An arginine on one strand of the target, a DUF2147 domain-containing protein from Hyphomicrobiales, gives this site a positive charge to go with its hydrophobic patch of valine, phenylalanine and isoleucine. The binder is a nanobody. Binding was never measured, and every structure and effect described here is a computed prediction.

Target: MMRLVAISLALGLSTSAYAANVPVGVWRTASGKADIRISDCRGAPCATLASLKKPNDKQGRPKLDKRNPDPALRSRPVVGVSLLTEMKADGEGWSGTFYNPDDGRSYAGKIEADDADTLKLRGCVVGFICKTQVLKRVE

Starting nanobody: EVQLVESGGGLVQAGGSLRLFCAASGFTISSYITAWLRQAPGKRREWVALIDPYGRIDYADSVKDRFTISRDNAKNTVSLQMNSLKPEDTAIYFCARGKPGRPTLWGQGTQVTVSS

Co-folded model of the target and the binder:
């Protein structure tokens, strides 16, 4: 008794597209002044300011998130502050909101790994005023 | 109606000055980032200057030290003082309002022409 299993061959256009991976690691800014830690948070990137080249003020106290728009957050140390919110897959990378404690502004941001050791961050103040920074992996 | 209206454009000789105005209606201009951009014939629109809700200001390198952006909250306006004008400053000048994650609102533009 022969059972014929008909397997339908679906001719799909298979492109060699790679799903975006969370670029887990520690990444140094182009200026060398800051390191950013990226982790996998429920399948999306989350990031914190991991360290600063100059982490303390002149009195030896940790630098604070002084420019934050929320007055209740201005007394917190800037090291450890969350930098990414609402990250969603977007082609070969991730798009969402990037907070920059240096100016207290939030940017529409995209992160994309160029290779294993190079991360491109594009941040836009208003959809068309954008800056691109290349970060290098340090961990 | 929510809108931005530019004014103050015109013809000026090289080395001269103009002041542009961007008037907001239907919203509070200081609650948003306001930017000036320009588009020369056959070129892409390029950023010139911005002011954020906290009064922080940035300029494109090509206009730094010649242009000054300012905001008048009582008149609900942003202005651009343009000094030492050059023929390459000839463009349609636009103001735009934005926040991260929100659609940009554009004015209709005002022509600036700098003769040599």
């Amino acid at each position: 008794m022969m059972r014929l299993v008909a397997i339908s061959l679906a001719l799909g256009l298979s492109t060699s597209a790679y799903a975006a991976n969370v670029p887990v690691g520690v990444w140094r800014t182009a200026s060398g002044k800051a390191d950013i830690r990226i982790s996998d948070c429920r399948g999306a990137p989350c990031a914190t300011l991991a360290s600063l080249k100059k982490p303390n003020d002149k009195q030896g106290r940790p630098k604070l998130d002084k420019r934050n728009p929320d007055p209740a957050l201005r007394s917190r140390p800037v090291v450890g502050v969350s930098l990414l919110t609402e990250m969603k897959a977007d082609g070969e990378g991730w798009s969402g909101t990037f907070y920059n404690p240096d100016d207290g502004r939030s940017y529409a941001g995209k992160i994309e790994a160029d290779d294993a050791d190079t991360l491109k961050l594009r941040g836009c103040v208003v959809g068309f005023i954008c800056k691109t920074q290349v970060l290098k992996r340090v961990e | 109606e929510v809108q931005l209206v530019e004014s103050g454009g015109g013809l000026v000789q090289a080395g001269g000055s103009l002041r542009l105005f961007c008037a907001a209606s239907g919203f509070t201009i200081s609650s948003y980032i306001t930017a000036w951009l320009r588009q020369a014939p056959g070129k892409r629109r390029e950023w010139v200057a911005l002011i954020d809700p906290y009064g922080r200001i940035d300029y494109a390198d090509s206009v730094k030290d010649r242009f000054t952006i300012s905001r008048d909250n009582a008149k609900n306006t942003v202005s651009l003082q343009m000094n030492s004008l050059k023929p390459e400053d000839t463009a349609i000048y636009f103001c735009a309002r934005g926040k991260p994650g929100r659609p940009t609102l554009w004015g209709q533009g005002t022509q600036v022409t700098v003769s040599s």

Residues are numbered sequentially along each chain, not by an antibody scheme. At the start, the binder's Asp52 and Asp58, in the CDR2 loop, form salt bridges with target Arg105. Its framework residues Leu37 and Trp47, with Leu50, cover target Phe128 and Ile129, while Ile33 in CDR1 lies against target Val125 and Val126. Each step mutates the best design so far and is compared with it.

Mutating Pro100 to Asn in CDR3 gives a design that ranks higher. The proline lay against target Ser106 and Tyr107, whereas the asparagine meets target Thr97 and the pose shifts. Some contacts go, including Ile33's with target Val125, but binder Gly101 gains backbone hydrogen bonds to target Ser106 and Val126. Removing the rigid ring may let the loop settle against the target's backbone. Asn100 is kept.

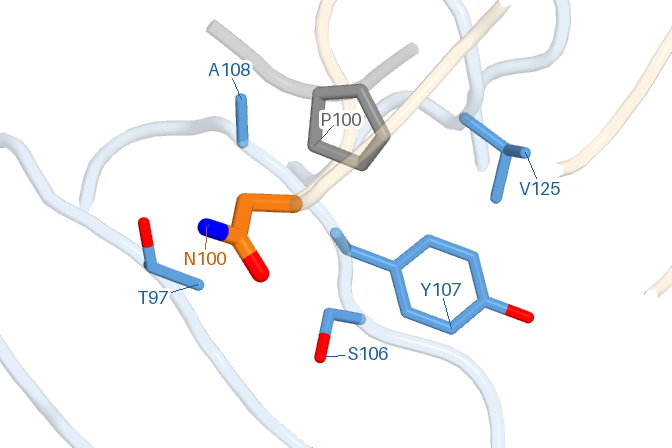
Pro100 to Asn, with the old side chain gray, the new one orange, and target residues including Thr97, Ser106 and Tyr107 blue. The close-ups each come from a single predicted structure, whose polar contacts are dashed; a bond that most other predictions lack is treated as absent in the text.

With Tyr54 to Ser in CDR2, predicted affinity rises. The tyrosine rested on target Arg67, while the serine has no consistent partner. The ring is evidently dispensable, although the contacts do not explain the gain. Ser54 is carried forward.

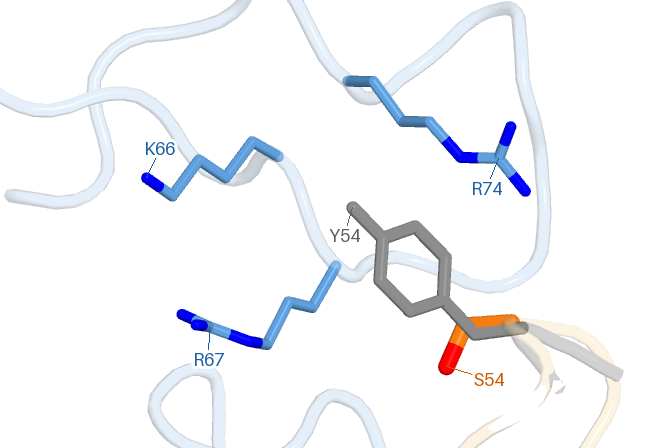
Tyr54 to Ser near target Lys66, Arg67 and Arg74.

Gly98 to Glu and Gly101 to Ile, made together in CDR3, are expected to reduce affinity greatly. Gly98 only grazed target Val126, but Gly101 was hydrogen-bonded to the backbone of target Ser106, Val126 and Gly127. The variant has no reliable pose, and either larger side chain could be responsible. Both glycines stay.

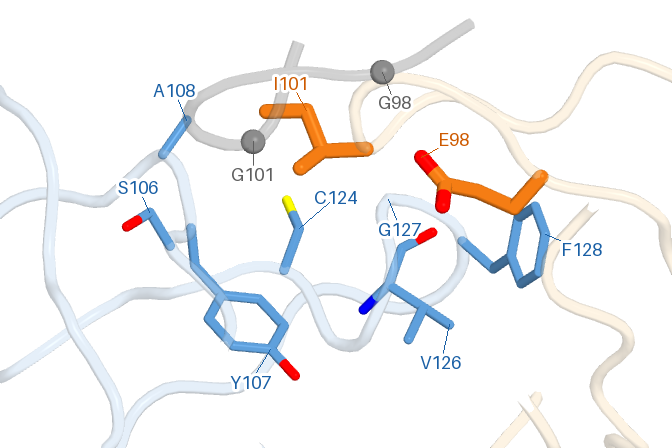
Gly98 to Glu and Gly101 to Ile with target Ser106, Val126 and Gly127.

The next step pairs Arg56 to Gly in CDR2 with Arg102 to Leu in CDR3, and the design is predicted to bind much more tightly. Arg56 touched target Asp103 but also brought its positive charge close to target Arg67 and Arg105, so glycine plausibly relieves repulsion. Leu102 keeps the arginine's contact with target Ala108, a suitable partner for a nonpolar side chain. Binder Ile33 now reaches target Arg105, and Ser54 meets target Arg67. Neither mutation can be credited alone, and both are kept.

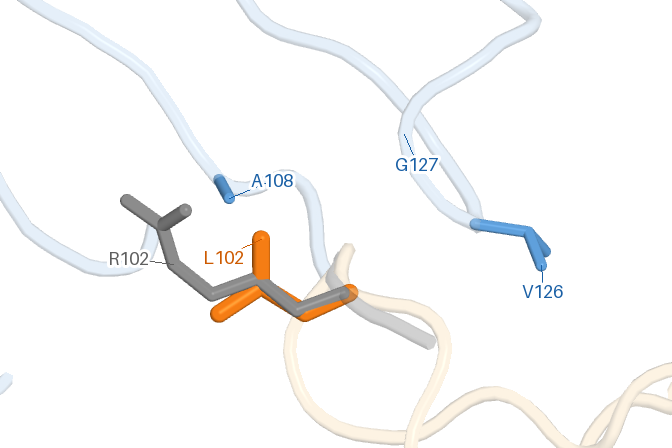
Arg102 to Leu beside target Ala108, Val126 and Gly127.

On changing Gly56 to Ala, predicted affinity falls sharply. Both residues merely brush target Arg105, yet the contacts just gained by binder Ile33 and Ser54 disappear. Since alanine is uncharged too, avoiding repulsion seems insufficient: CDR2 may favor a backbone shape that glycine adopts most easily. Gly56 remains.

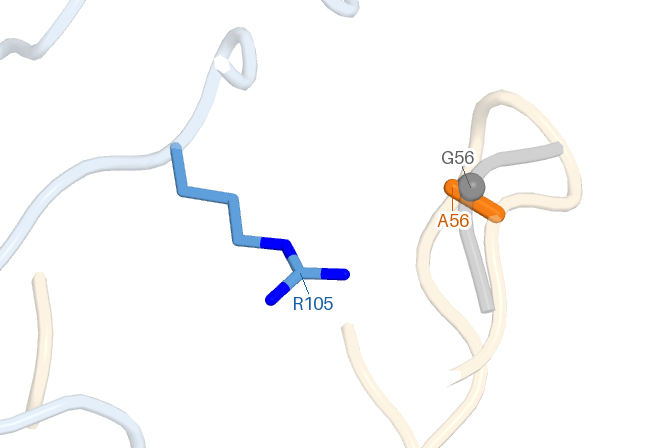
Gly56 to Ala next to target Arg105.

A design combining Gly101 to Glu and Pro103 to Val in CDR3 ranks far lower. Gly101 supplied backbone hydrogen bonds and Pro103 leaned on target Val126, but the variant cannot be placed with confidence. The effects of the mutations cannot be separated, and both are dropped.

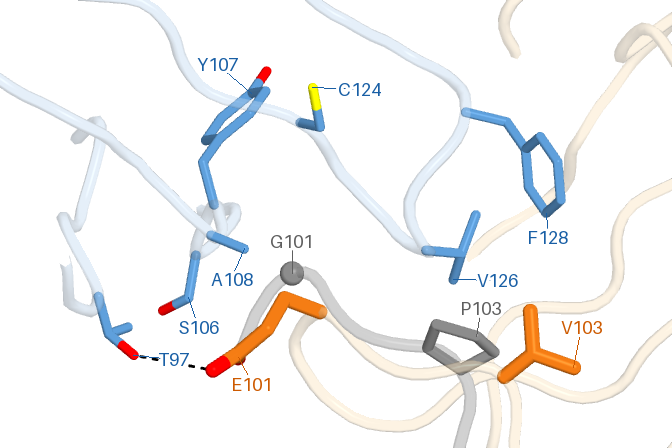
Gly101 to Glu and Pro103 to Val with target Ser106, Val126 and Phe128.

Pro53 to Asp in CDR2 is expected to reduce affinity substantially. The proline sat against target Pro69, a nonpolar meeting of rings, and with aspartate no dependable pose emerges. A carboxylate probably suits that surface poorly, and the loop may also miss proline's stiffness. Pro53 stays.

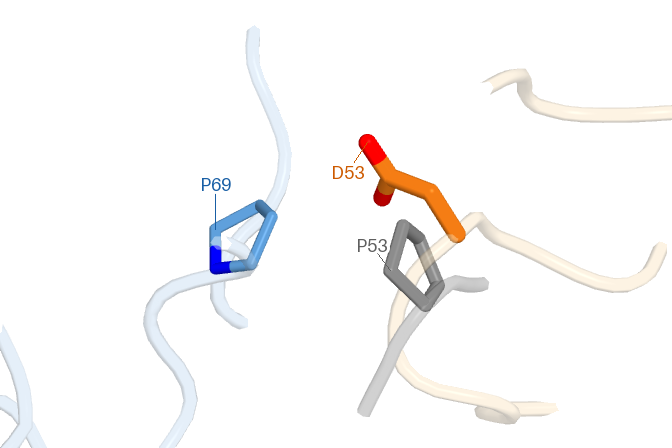
Pro53 to Asp beside target Pro69.

After Gly101 to Leu, the nanobody is predicted to bind much more weakly. The pose, previously supported by glycine's backbone hydrogen bonds, becomes uncertain, and here position 101 alone is responsible. Such a close approach between backbones probably leaves no room for a bulky side chain. The mutation is discarded.

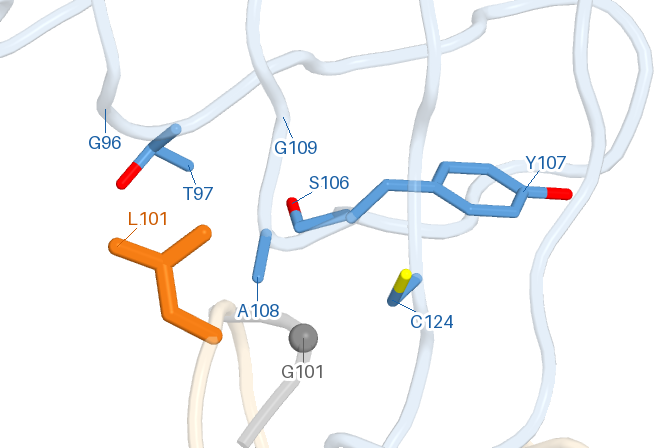
Gly101 to Leu among target Thr97, Ser106, Tyr107 and Ala108.

Predicted affinity decreases steeply when Ser54 to Gly accompanies Asn100 to Pro. The old side chains touched target Arg67 and Thr97, respectively, and the new design finds no convincing placement. Restoring proline undoes the first step and is a reasonable suspect, but the glycine may contribute. Neither is retained.

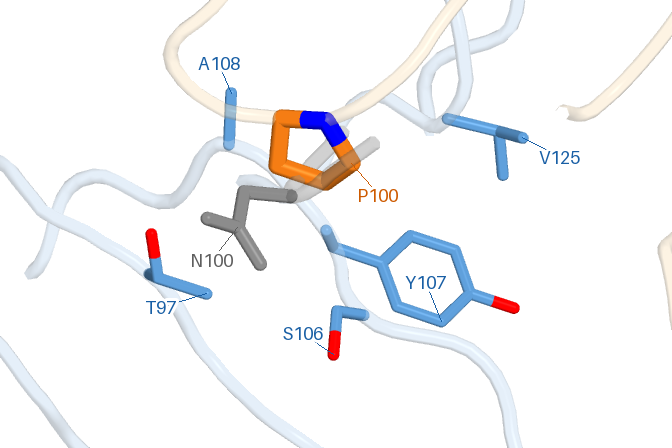
Asn100 to Pro near target Thr97, Ser106 and Tyr107.

Ser54 to Trp together with Gly101 to Ile ranks much lower. Large side chains replace the serine beside target Arg67 and the glycine against the target's backbone, leaving no trustworthy pose. Crowding at 101 would fit the leucine result, though the tryptophan's share is unknown. Both are set aside.

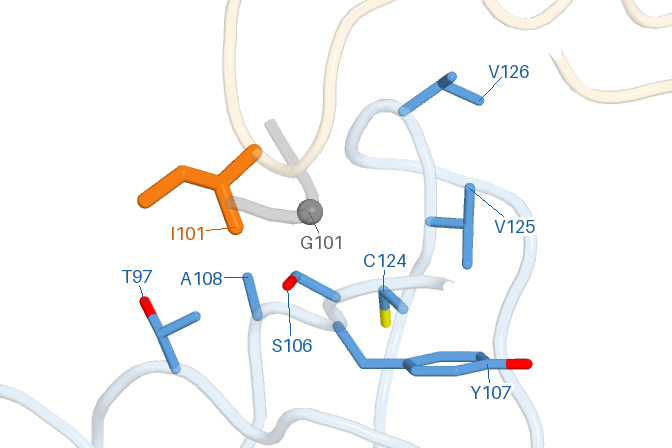
Gly101 to Ile with target Ser106, Tyr107 and Val126.

For Gly98 to Arg alone, predicted affinity falls a long way. Although the glycine hardly touched target Val126, its replacement leaves the complex without a reliable arrangement. A residue with little contact can still matter, perhaps by giving CDR3 the space or flexibility to take its shape. Gly98 is retained.

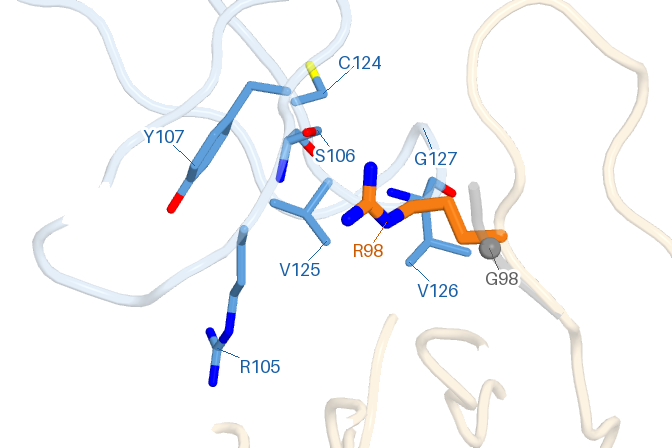
Gly98 to Arg, overlaid on the earlier design's pose, with target Arg105, Val125 and Val126.

Changing Ser54 to Asp yields a design predicted to bind far more weakly. The aspartate keeps the contact with target Arg67 and adds a salt bridge to it, but binder Ile33 loses its hold on target Arg105 and Val126. An attractive charge pair may thus come at the expense of more useful packing elsewhere. Serine stays.

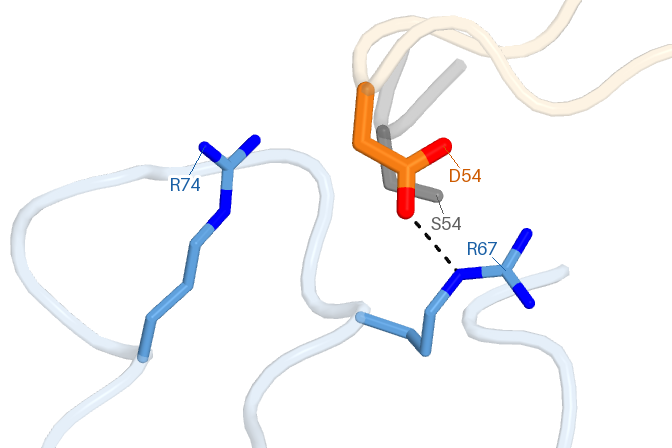
Ser54 to Asp near target Arg67 and Arg74.

With Asn100 to Ile, predicted affinity decreases greatly. The isoleucine trades target Thr97 for Ser106, Tyr107 and Ala108, and the pose shifts. Binder Ile33 moves from target Arg105 to Val125, while Pro53 and Ser54 part from target Pro69 and Arg67. Like the original proline, this nonpolar residue seems to favor a position near target Tyr107 that serves the whole interface less well. It is not kept.

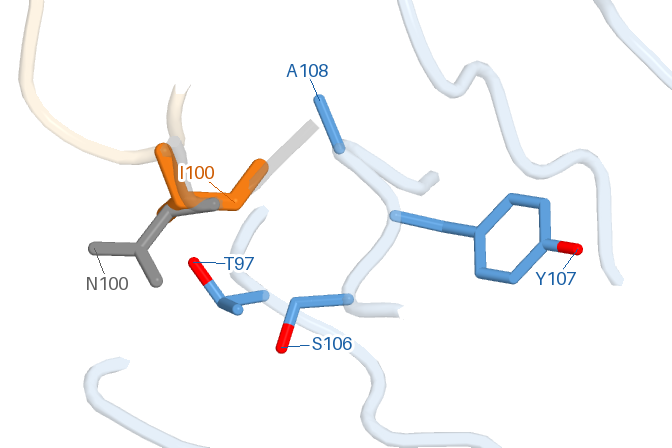
Asn100 to Ile beside target Thr97, Ser106, Tyr107 and Ala108.

Asn100 to Trp ranks far below the best design so far. Where asparagine fitted against target Thr97, tryptophan gives no credible pose, plausibly because its rings are too large for the space. Asn100 remains.

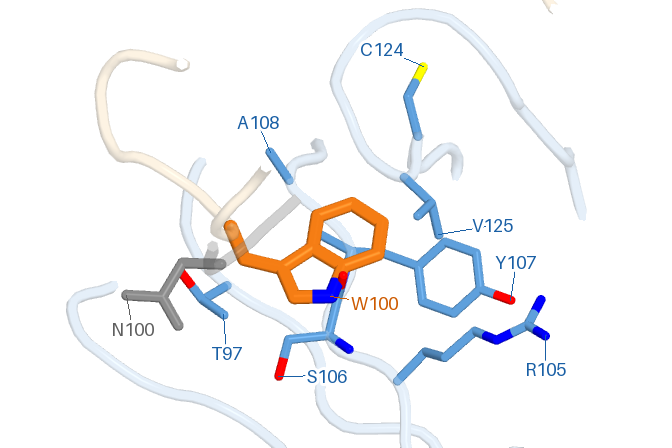
Asn100 to Trp, overlaid on the earlier design's pose, with target Thr97, Ser106 and Tyr107.

Gly101 to Asn is expected to reduce affinity sharply. Glycine's pairing with target Ser106, Val126 and Gly127 again gives way to an uncertain pose. A polar residue fares poorly just as leucine did, suggesting that the constraint is size or backbone geometry rather than polarity. Glycine is kept.

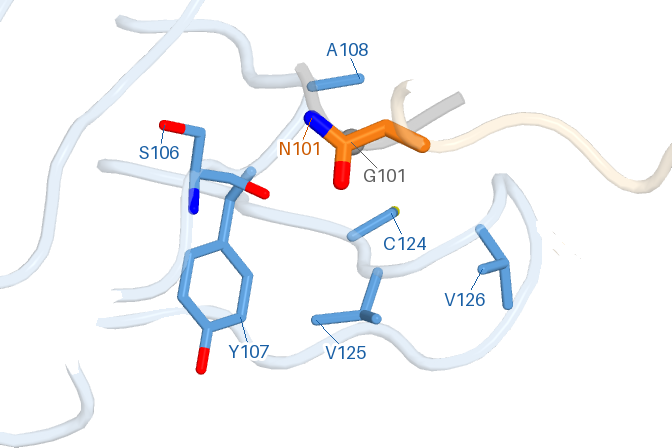
Gly101 to Asn with target Ser106, Tyr107 and Val126.

When Pro53 to Trp is combined with Pro103 to Phe, predicted affinity falls steeply. Trp53 still touches target Pro69, adds Gly104 and Arg105, and hydrogen-bonds to the backbone of Arg67. Phe103 extends from target Val126 to Phe128. However, binder Ile33 loses target Arg105 and Val126, and Ser54 loses target Arg67. One or both aromatic groups may gain local contact by displacing other parts of the binder. Neither is adopted.

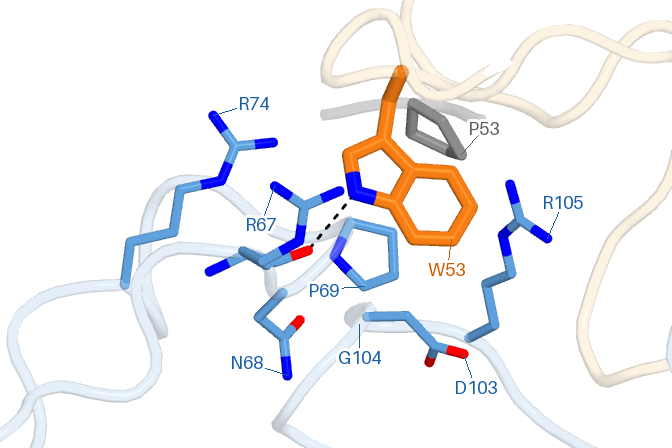
Pro53 to Trp among target Arg67, Pro69, Gly104 and Arg105.

The best design overall carries Tyr54 to Ser, Arg56 to Gly, Pro100 to Asn and Arg102 to Leu, and it ranks far higher than the start.

Final nanobody: EVQLVESGGGLVQAGGSLRLFCAASGFTISSYITAWLRQAPGKRREWVALIDPSGGIDYADSVKDRFTISRDNAKNTVSLQMNSLKPEDTAIYFCARGKNGLPTLWGQGTQVTVSS

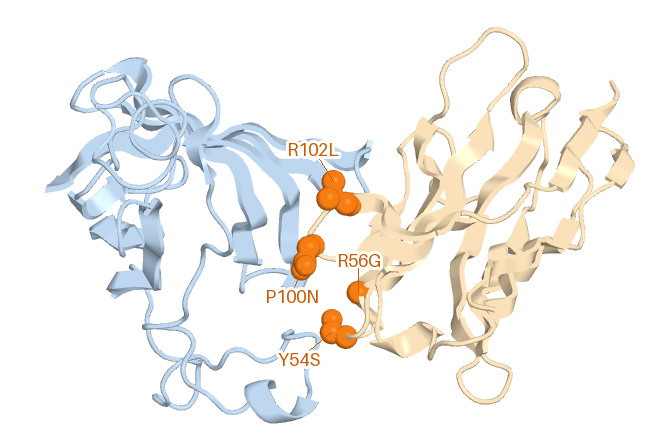
The whole final complex, with the target pale blue, the binder pale orange and the side chains that differ from the start as orange spheres.

The predictions favor a binder whose CDR3 lies backbone to backbone with target Ser106, Val126 and Gly127. That means glycine at 101 and 98, and a compact, polar asparagine at 100 beside target Thr97. Leu102 and Pro103 provide nonpolar contact with target Ala108 and Val126, though neither position was varied alone.

In CDR2 they favor Pro53 against target Pro69, a small neutral serine at 54, and glycine at 56. Binder Asp52 and Asp58 pair with target Arg105, Ile33 spans target Arg105 and Val126, and hydrophobic Leu37, Trp47 and Leu50 cover target Phe128 and Ile129. These were never mutated, so their value is inferred from the modelled structure.

The predictions argue against side chains at the binder's glycines 56, 98 and 101, aspartate at 53 or 54, proline or bulky hydrophobic residues at 100, and probably positive charge near the target's arginines. A new salt bridge or a larger contact surface is best judged by what happens to the rest of the interface.